# Tuning a nanobody against an NFACT RNA-binding domain

The target was an NFACT RNA-binding domain-containing protein from Acidobacteriota, and the sequence used may be just one domain of it. The site combined strands bearing aromatic side chains with neighboring loops rich in glycine and basic residues. The binder was a 122-residue nanobody.

Target sequence: MKQTDYHIFRVGDWEVVVGKTALANDQLSIKTGKPKDFWFHIAGMPGSHVIARHPEHPDSCPREIRRVAAGLAAYFSKARKGGTCTVHWTTCSQVKKRPGAPAGQVVLKKFDVMKVKPLDPQALED

Starting nanobody: QVQLVESGGGLVQAGGSLRLSCAASGLDFDDFMAGWFRQAPGKEREFVAAITYGGSTAYADSVKGRFTISRDNSKNTQYLQMNSLKPEDTAVYYCAAYVPSKGGGSAFHTYWGQGTQVTVSS

Backbone model:
Amino acid sequence: MKQTDYHIFRVGDWEVVVGKTALANDQLSIKTGKPKDFWFHIAGMPGSHVIARHPEHPDSCPREIRRVAAGLAAYFSKARKGGTCTVHWTTCSQVKKRPGAPAGQVVLKKFDVMKVKPLDPQALED
Amino acid sequence: QVQLVESGGGLVQAGGSLRLSCAASGLDFDDFMAGWFRQAPGKEREFVAAITYGGSTAYADSVKGRFTISRDNSKNTQYLQMNSLKPEDTAVYYCAAYVPSKGGGSAFHTYWGQGTQVTVSS
């Protein structure tokens, strides 16, 4: 998958990745995300897959990084212009592709939720 | 034809309990995630609880410890046990079935029930 198909937001040592195209997003949890990377998606409506990853310590995702990633998941969704909404989050190891199914057709084995406001990516410019 | 049918709503005094049921039929997938959302007058629909096919659960903070979601996969039915009800829980409750999306950049397509009214009086 081409790197130009992604928005990549750097927050400290973490990267938050969102696909620019439907195809990039459909493959994010399967091709781009590694098992310990964190995965986020808006609850109850269409939206992009979002991955938070770290090159050395992917399983230690801090709450503040999870809030940024969840905020971006809400921003890249039908909830963009709304207020506080709920985002599902888990690790990529808990996001299953159905055997033989197209990319993007996933189910969750395990997940949690968090409430966030949509985060305008411009707020991350440092 | 996908159909989600809620039951068990009604009027209850604060501190009381209700159990909602939702039976699903017509789905192409049996491994869908099941959930409940609610909508109070003048507010947006909000997440309440969800449960995976394998039984993993998550809850909104406002209902943790009071509400329990469960499912019987052999009947394609999910339940929401609501205890210690408060007037703030008054809403129309919608059951939801999250099925894998057919692409388009999103993970899920969500089917909704018709809703069942829950009213908690003080």

Every structure and binding outcome here came from a model, and none was measured. Numbering runs sequentially along each chain rather than following an antibody scheme. All changes were made to the binder, each on the best design so far, called the parent.

## Across the three CDRs

Trial 1 combined A50V in CDR2 with P100R in CDR3. Ala50 had packed on target Phe111, and Pro100 on target Gln105 and Val106. What the pair did to predicted binding was weaken it sharply, and no reliable pose emerged. Valine may have crowded Phe111, or arginine may have been repelled by nearby target Arg98, but the effects could not be separated.

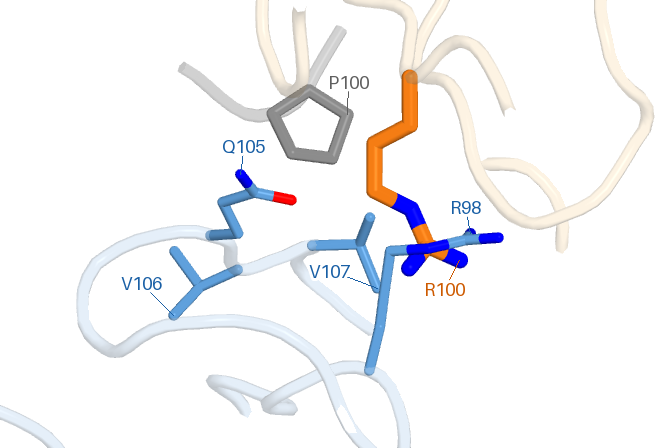
P100R laid onto the parent's pose near target Arg98, Gln105, Val106 and Val107, with the old side chain gray, the new one orange and target residues blue. Throughout, dashed lines are the polar contacts of just the one model drawn; the discussion ignores those that don't recur across predictions.

Trial 2 made Y59F in CDR2 and G104L in CDR3. Tyr59 had grazed target Val113, while the Gly104 backbone hydrogen-bonded to target Asp26. In summary, predicted binding went steeply downward. Phe59 kept its light touch, but Leu104 only brushed target Ala22, and binder positions 104 and 105 both lost their bonds to Asp26. The loop possibly needed glycine's flexibility, though G104L was not tested alone.

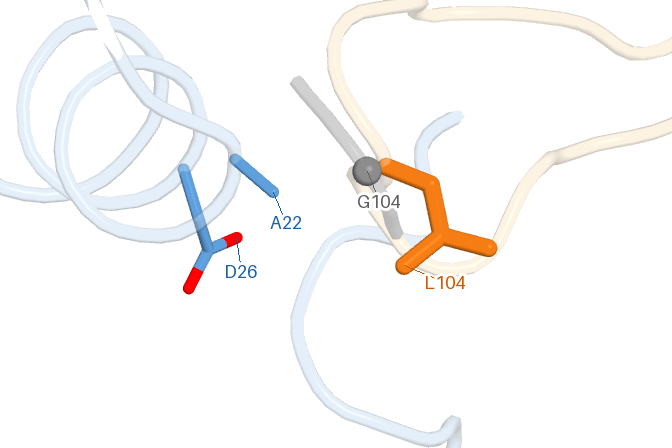
G104L beside target Ala22 and Asp26.

Trial 3 was D30E, at a CDR1 position with no steady target contact. As modeled, it appeared to impair binding severely. Glu30 found no partner either. Binder Asp31 gained packing on target Val107, while binder Phe47 left target His88 and Pro100 left Val106. These contacts did not explain so large a loss.

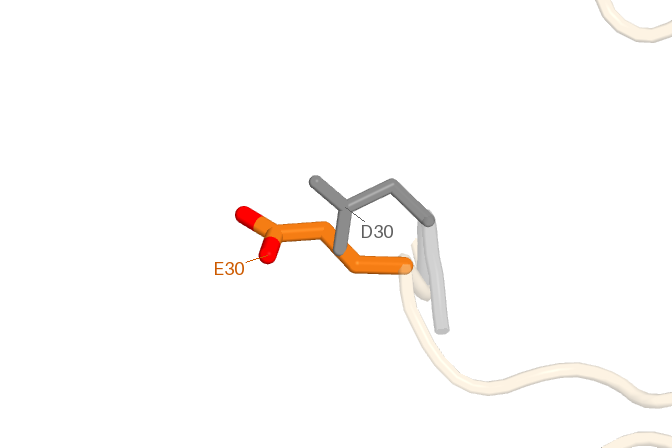
D30E, with no target residue close enough to draw.

## CDR3 beside the target's His41

Trial 4 paired G103H with S106Y. Gly103 had skimmed target Asp26. Ser106 had packed on target Pro46 and hydrogen-bonded to His41 and the Gly47 backbone. The pair weakened predicted affinity. The pose shifted, with binder Pro100 moving from target Gln105 to Trp39, and neither new side chain held a steady contact. The rings were perhaps too bulky for the original arrangement.

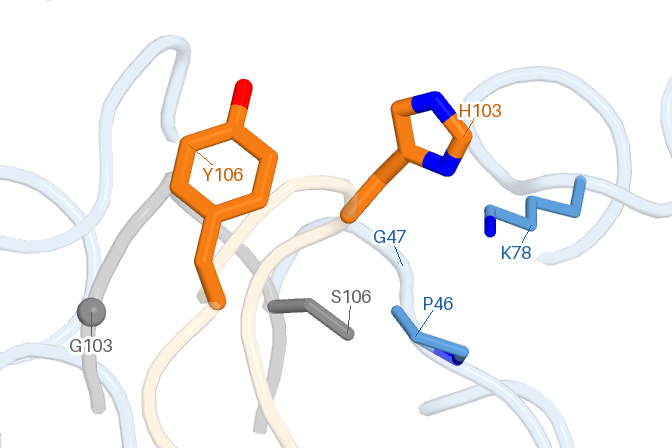
S106Y and G103H near target Pro46, Gly47 and Lys78, with the old binder laid onto the new pose.

Trial 5 applied S106G alone, removing the side chain that had reached target His41 and Pro46. It yielded a far looser predicted binder that the model could not place with confidence. This pose apparently relied on serine's compact hydroxyl, and another glycine may also have made the loop too mobile.

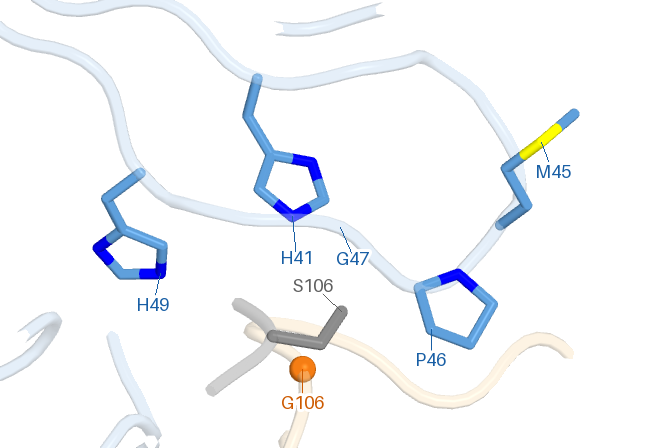
S106G among target His41, Met45, Pro46, Gly47 and His49.

## CDR1, CDR2 and the rim of the site

Trial 6 made two changes, F29G and A58G. Phe29 had rested on target Arg98, and Ala58 on target Phe111, Asp112 and Val113. The computed outcome was an improvement, and this design became the parent. The glycines made only faint contact, and binder Thr52 lost its bond to the target Lys109 backbone. However, binder Asp30 gained a salt bridge to Arg98, Pro100 packed on that arginine, and the Ser101 backbone bonded to target Gln105. Trimming side chains may have let the loops settle, though neither change could be credited alone.

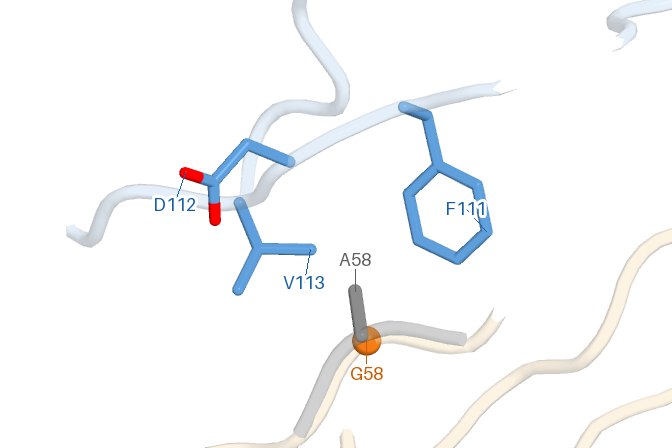
A58G next to target Phe111, Asp112 and Val113.

Trial 7 was G105S, at a CDR3 glycine whose backbone now hydrogen-bonded to target Asn25. Its predicted effect was to weaken binding greatly. Ser105 kept that bond, but binder Phe108 came off target Trp39. Even a small side chain may have bent the loop enough to disturb packing farther along.

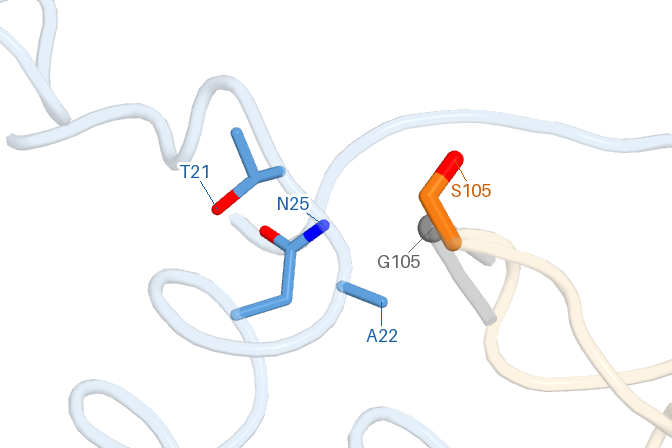
G105S near target Thr21, Ala22 and Asn25.

Trial 8 combined S56Q and G58L in CDR2. Ser56 had packed on target Lys110, and Gly58 lay lightly against target Phe111. The direction of predicted binding was strongly downward, with no trustworthy pose. Both replacements were larger, so this loop may have had little spare room.

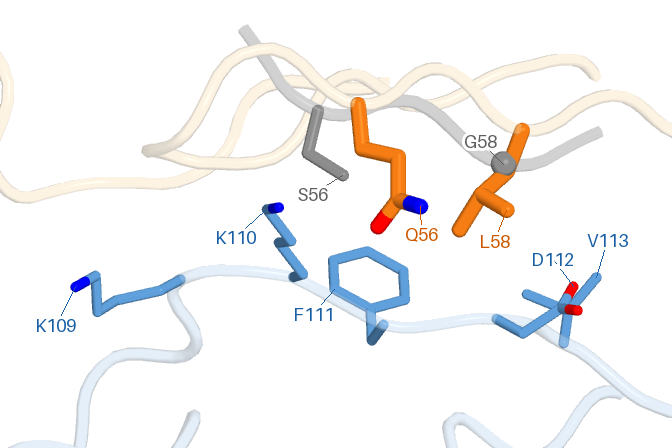
S56Q and G58L along target residues Lys109 through Val113.

## CDR3 and the target's aromatic patch

Trial 9 modeled T110G, where the CDR3 threonine had packed on target Gly44. It appeared to impair predicted binding badly, leaving the placement uncertain. A branched threonine could both cover the exposed backbone of a target glycine and stiffen its own loop, and glycine probably did neither.

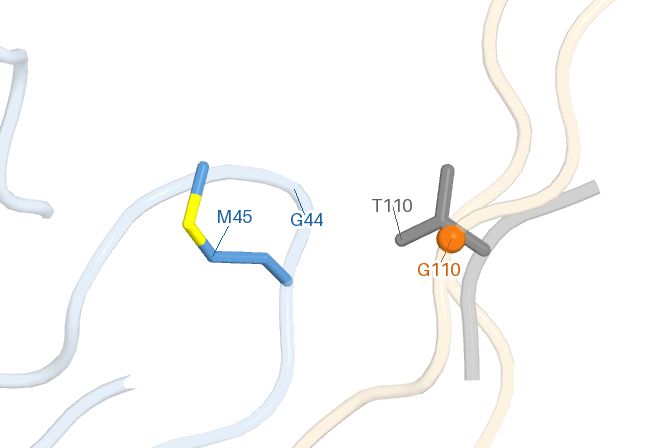
T110G beside target Gly44 and Met45.

Trial 10 joined G105S to S106P. Gly105 had bonded to target Asn25, and Ser106 had engaged target His41, Pro46 and Gly47. Predicted affinity was much weaker, and no convincing complex formed. Proline removed a hydroxyl and constrained the backbone, but G105S had already been costly alone, so proline's share was unknown.

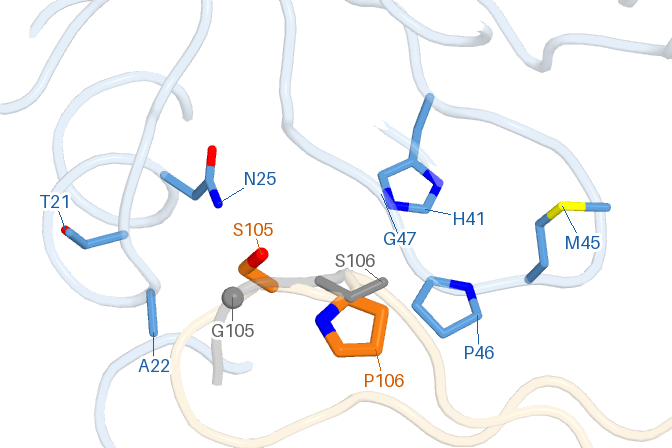
S106P and G105S near target Asn25, His41, Pro46 and Gly47.

Trial 11 applied F108L to the CDR3 ring that packed on target Trp39 and Leu108. This gave a much looser predicted binder with no dependable pose. Leucine was still hydrophobic, but presumably lacked the reach or flat face needed from this position.

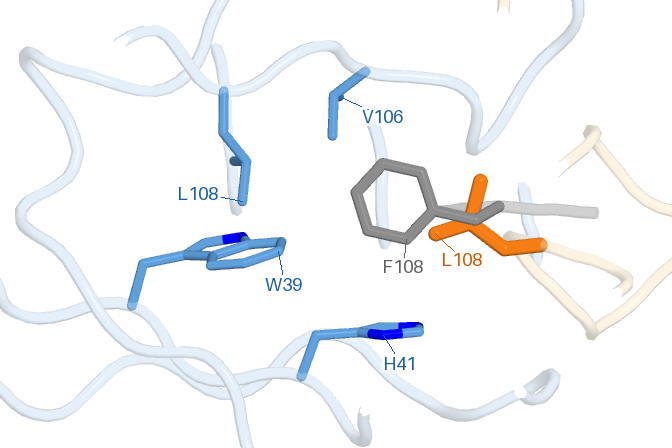
F108L near target Trp39, His41, Val106 and Leu108.

Trial 12 changed both CDR1 and CDR3, with D31Y and A107G. Asp31 had formed a salt bridge with target Arg98. Ala107 had packed on target Trp39 and His41, its backbone also bonding to His41. The computed outcome was a steep decline, and the docking was unresolved. Losing either the charge pair or the methyl against those rings could have been responsible.

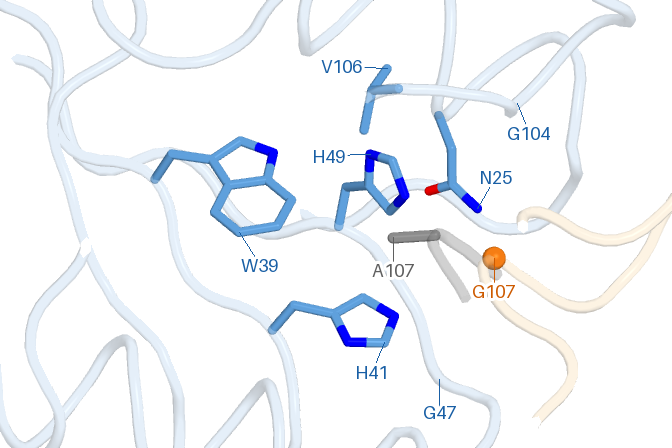
A107G near target Trp39, His41, His49 and Val106.

Trial 13 was P100L, where the proline had packed on target Arg98, Gln105 and Val106. What this did to predicted binding was strengthen it greatly, and the variant became the parent. The pose shifted, and Leu100 packed among target Trp39, His41, Val106 and Leu108, with backbone hydrogen bonds to His49 and Val106. Binder Val99 gained target Gln105 and Val107, and Thr52 recovered its bond to Lys109, while Ser106 left His41 and Pro46.

Leucine likely helped by filling a hydrophobic pocket and by supplying the backbone NH that proline lacks. Arginine also had that NH in trial 1, but its charge would have suited such a pocket poorly.

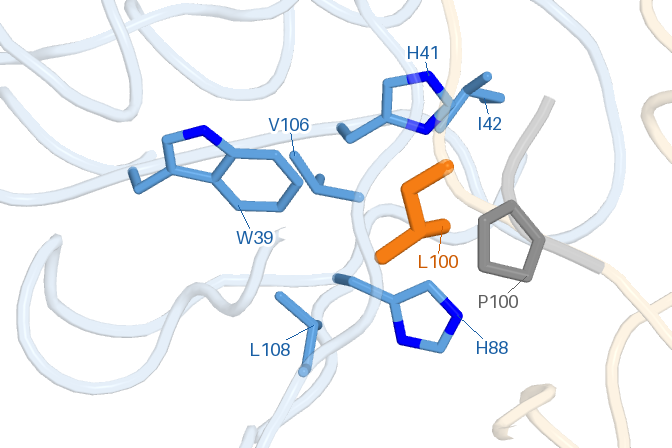
P100L among target Trp39, His41, Ile42, His88, Val106 and Leu108, with the old binder laid onto the new pose.

## CDR1 and the first half of CDR3

Trial 14 tested D31Y alone. In this parent, Asp31 formed a salt bridge with target Lys96 and packed on Arg98. Predicted binding moved in no clear direction, so the parent stayed. Tyr31 packed on target Arg98 and Gln105. Binder Phe47 and Tyr98 gained target Ala43, while other contacts with target Leu108, His88 and Lys109 lapsed. New packing seemingly offset the losses. This cast suspicion on A107G in trial 12, although that parent had a different pose.

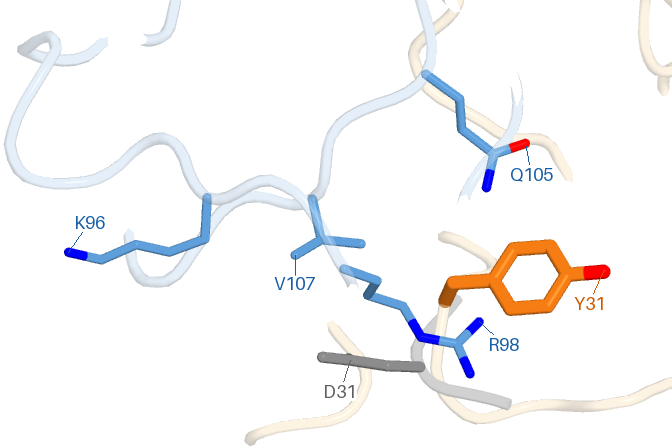
D31Y near target Lys96, Arg98, Gln105 and Val107.

Trial 15 combined Y59K and L100Y. Tyr59 had been at the fringe of target Val113, while Leu100 occupied the pocket at target Trp39. The modeled pair appeared to impair binding. Lys59 remained peripheral. Tyr100 stayed in the pocket and reached target Val107 and His88, hydrogen-bonding to the latter, but binder Tyr98 lost both its bond and its packing with His88. The two tyrosines may have competed, though a cost from Y59K could not be excluded.

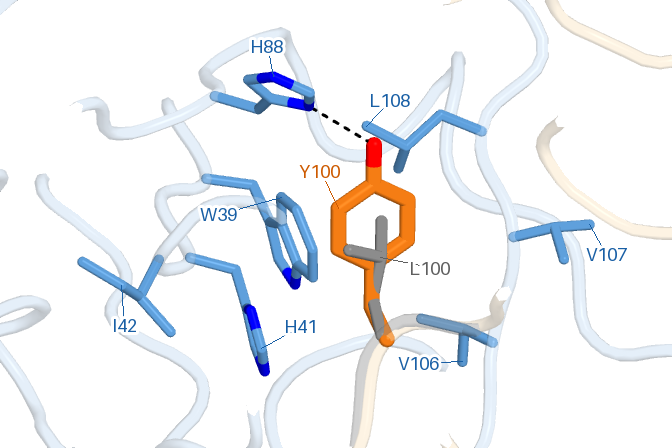
L100Y among target Trp39, His41, His88, Val106, Val107 and Leu108.

Trial 16 made S101G and F108P. Ser101 had packed on target Gln105 and bonded through its backbone to His41 and Gly47, while Phe108 now only grazed Gln105. The pair left predicted affinity about as it was, and was not kept. Gly101 preserved those backbone bonds, Pro108 had no steady partner, and Leu100 lost its bond to target His49. Phe108 had probably become dispensable once Leu100 took over its place against Trp39.

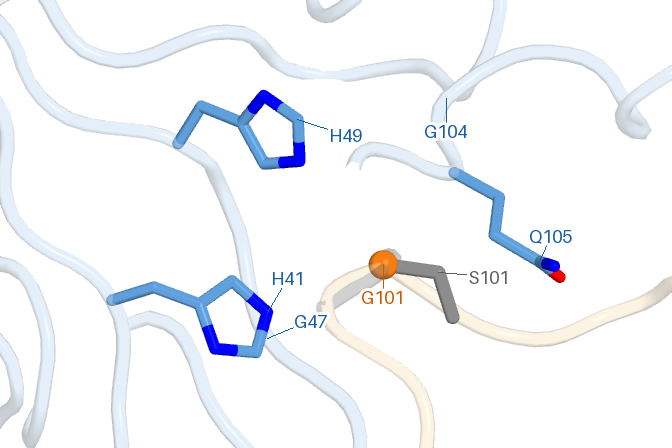
S101G near target His41, Gly47, His49, Gly104 and Gln105.

Trial 17 paired D31Y with K102S. Asp31 had engaged target Lys96 and Arg98, and Lys102 had packed against and hydrogen-bonded to target Gly47 and Ser48. The result was a predicted binder roughly equivalent to the parent, which was retained. Tyr31 made only glancing contacts, while Ser102 packed on target Asn25 and formed a backbone bond with target Gly104. Contacts elsewhere shifted much as in trial 14. The loop seemed able to trade one polar foothold for another.

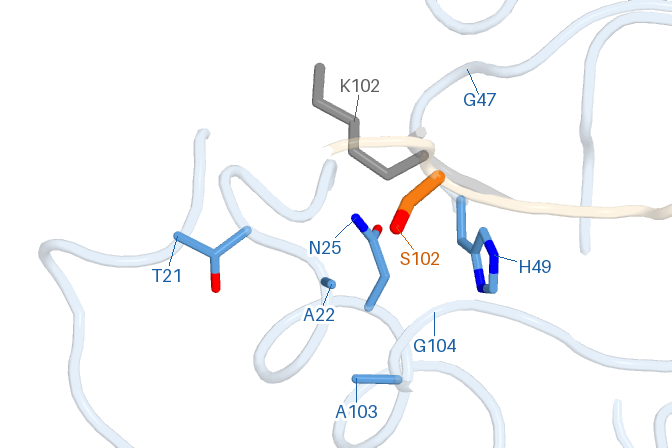
K102S near target Asn25, Gly47, His49 and Gly104.

## What this target wants from a binder

The best design came from trial 13 and carried F29G, A58G and P100L. It was predicted to bind far better than the start, with a confidently modeled interface.

Final nanobody: QVQLVESGGGLVQAGGSLRLSCAASGLDGDDFMAGWFRQAPGKEREFVAAITYGGSTGYADSVKGRFTISRDNSKNTQYLQMNSLKPEDTAVYYCAAYVLSKGGGSAFHTYWGQGTQVTVSS

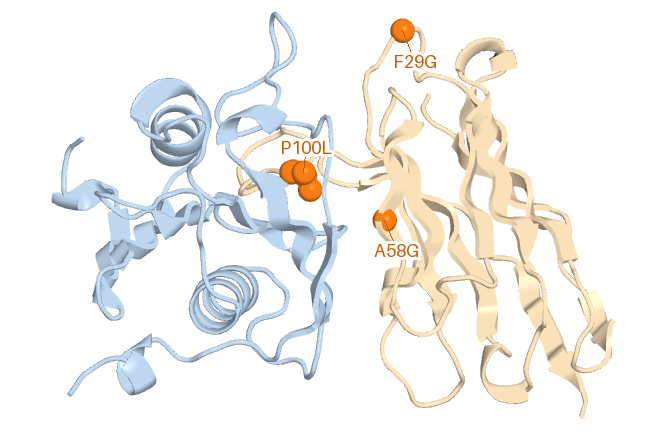
The whole final complex, with the target pale blue, the binder pale orange and side chains that differ from the start as orange spheres.

Above all, the predictions favored a medium-sized hydrophobic side chain at binder position 100, with leucine filling the pocket of target Trp39, His41, Val106 and Leu108. Around it, binder Tyr98 bonded to target His88, Val99 covered Gln105 and Val107, and the backbone of residues 100 to 102 supplied hydrogen bonds. Positions 101 and 102 tolerated smaller side chains, and position 31 accepted either aspartate or tyrosine.

The rest of the interface combined hydrophobic packing with small polar residues. Binder Phe37 covered target Ala43 and Gly44, and Phe47 covered Thr86, His88 and Val113, though neither was varied. Binder Met33, Ala50 and Thr52 met target Phe111, and Thr110 bonded to the Gly44 backbone.

The predictions argued against enlarging CDR2 positions 50, 56 and 58, and against arginine or tyrosine at 100, although all that evidence came from paired changes. In the earlier pose they also disfavored D30E, T110G and replacing Gly105, Ser106 or Phe108. Phe108 became replaceable after the pose shifted, so such preferences are worth rechecking whenever a loop finds a new seat.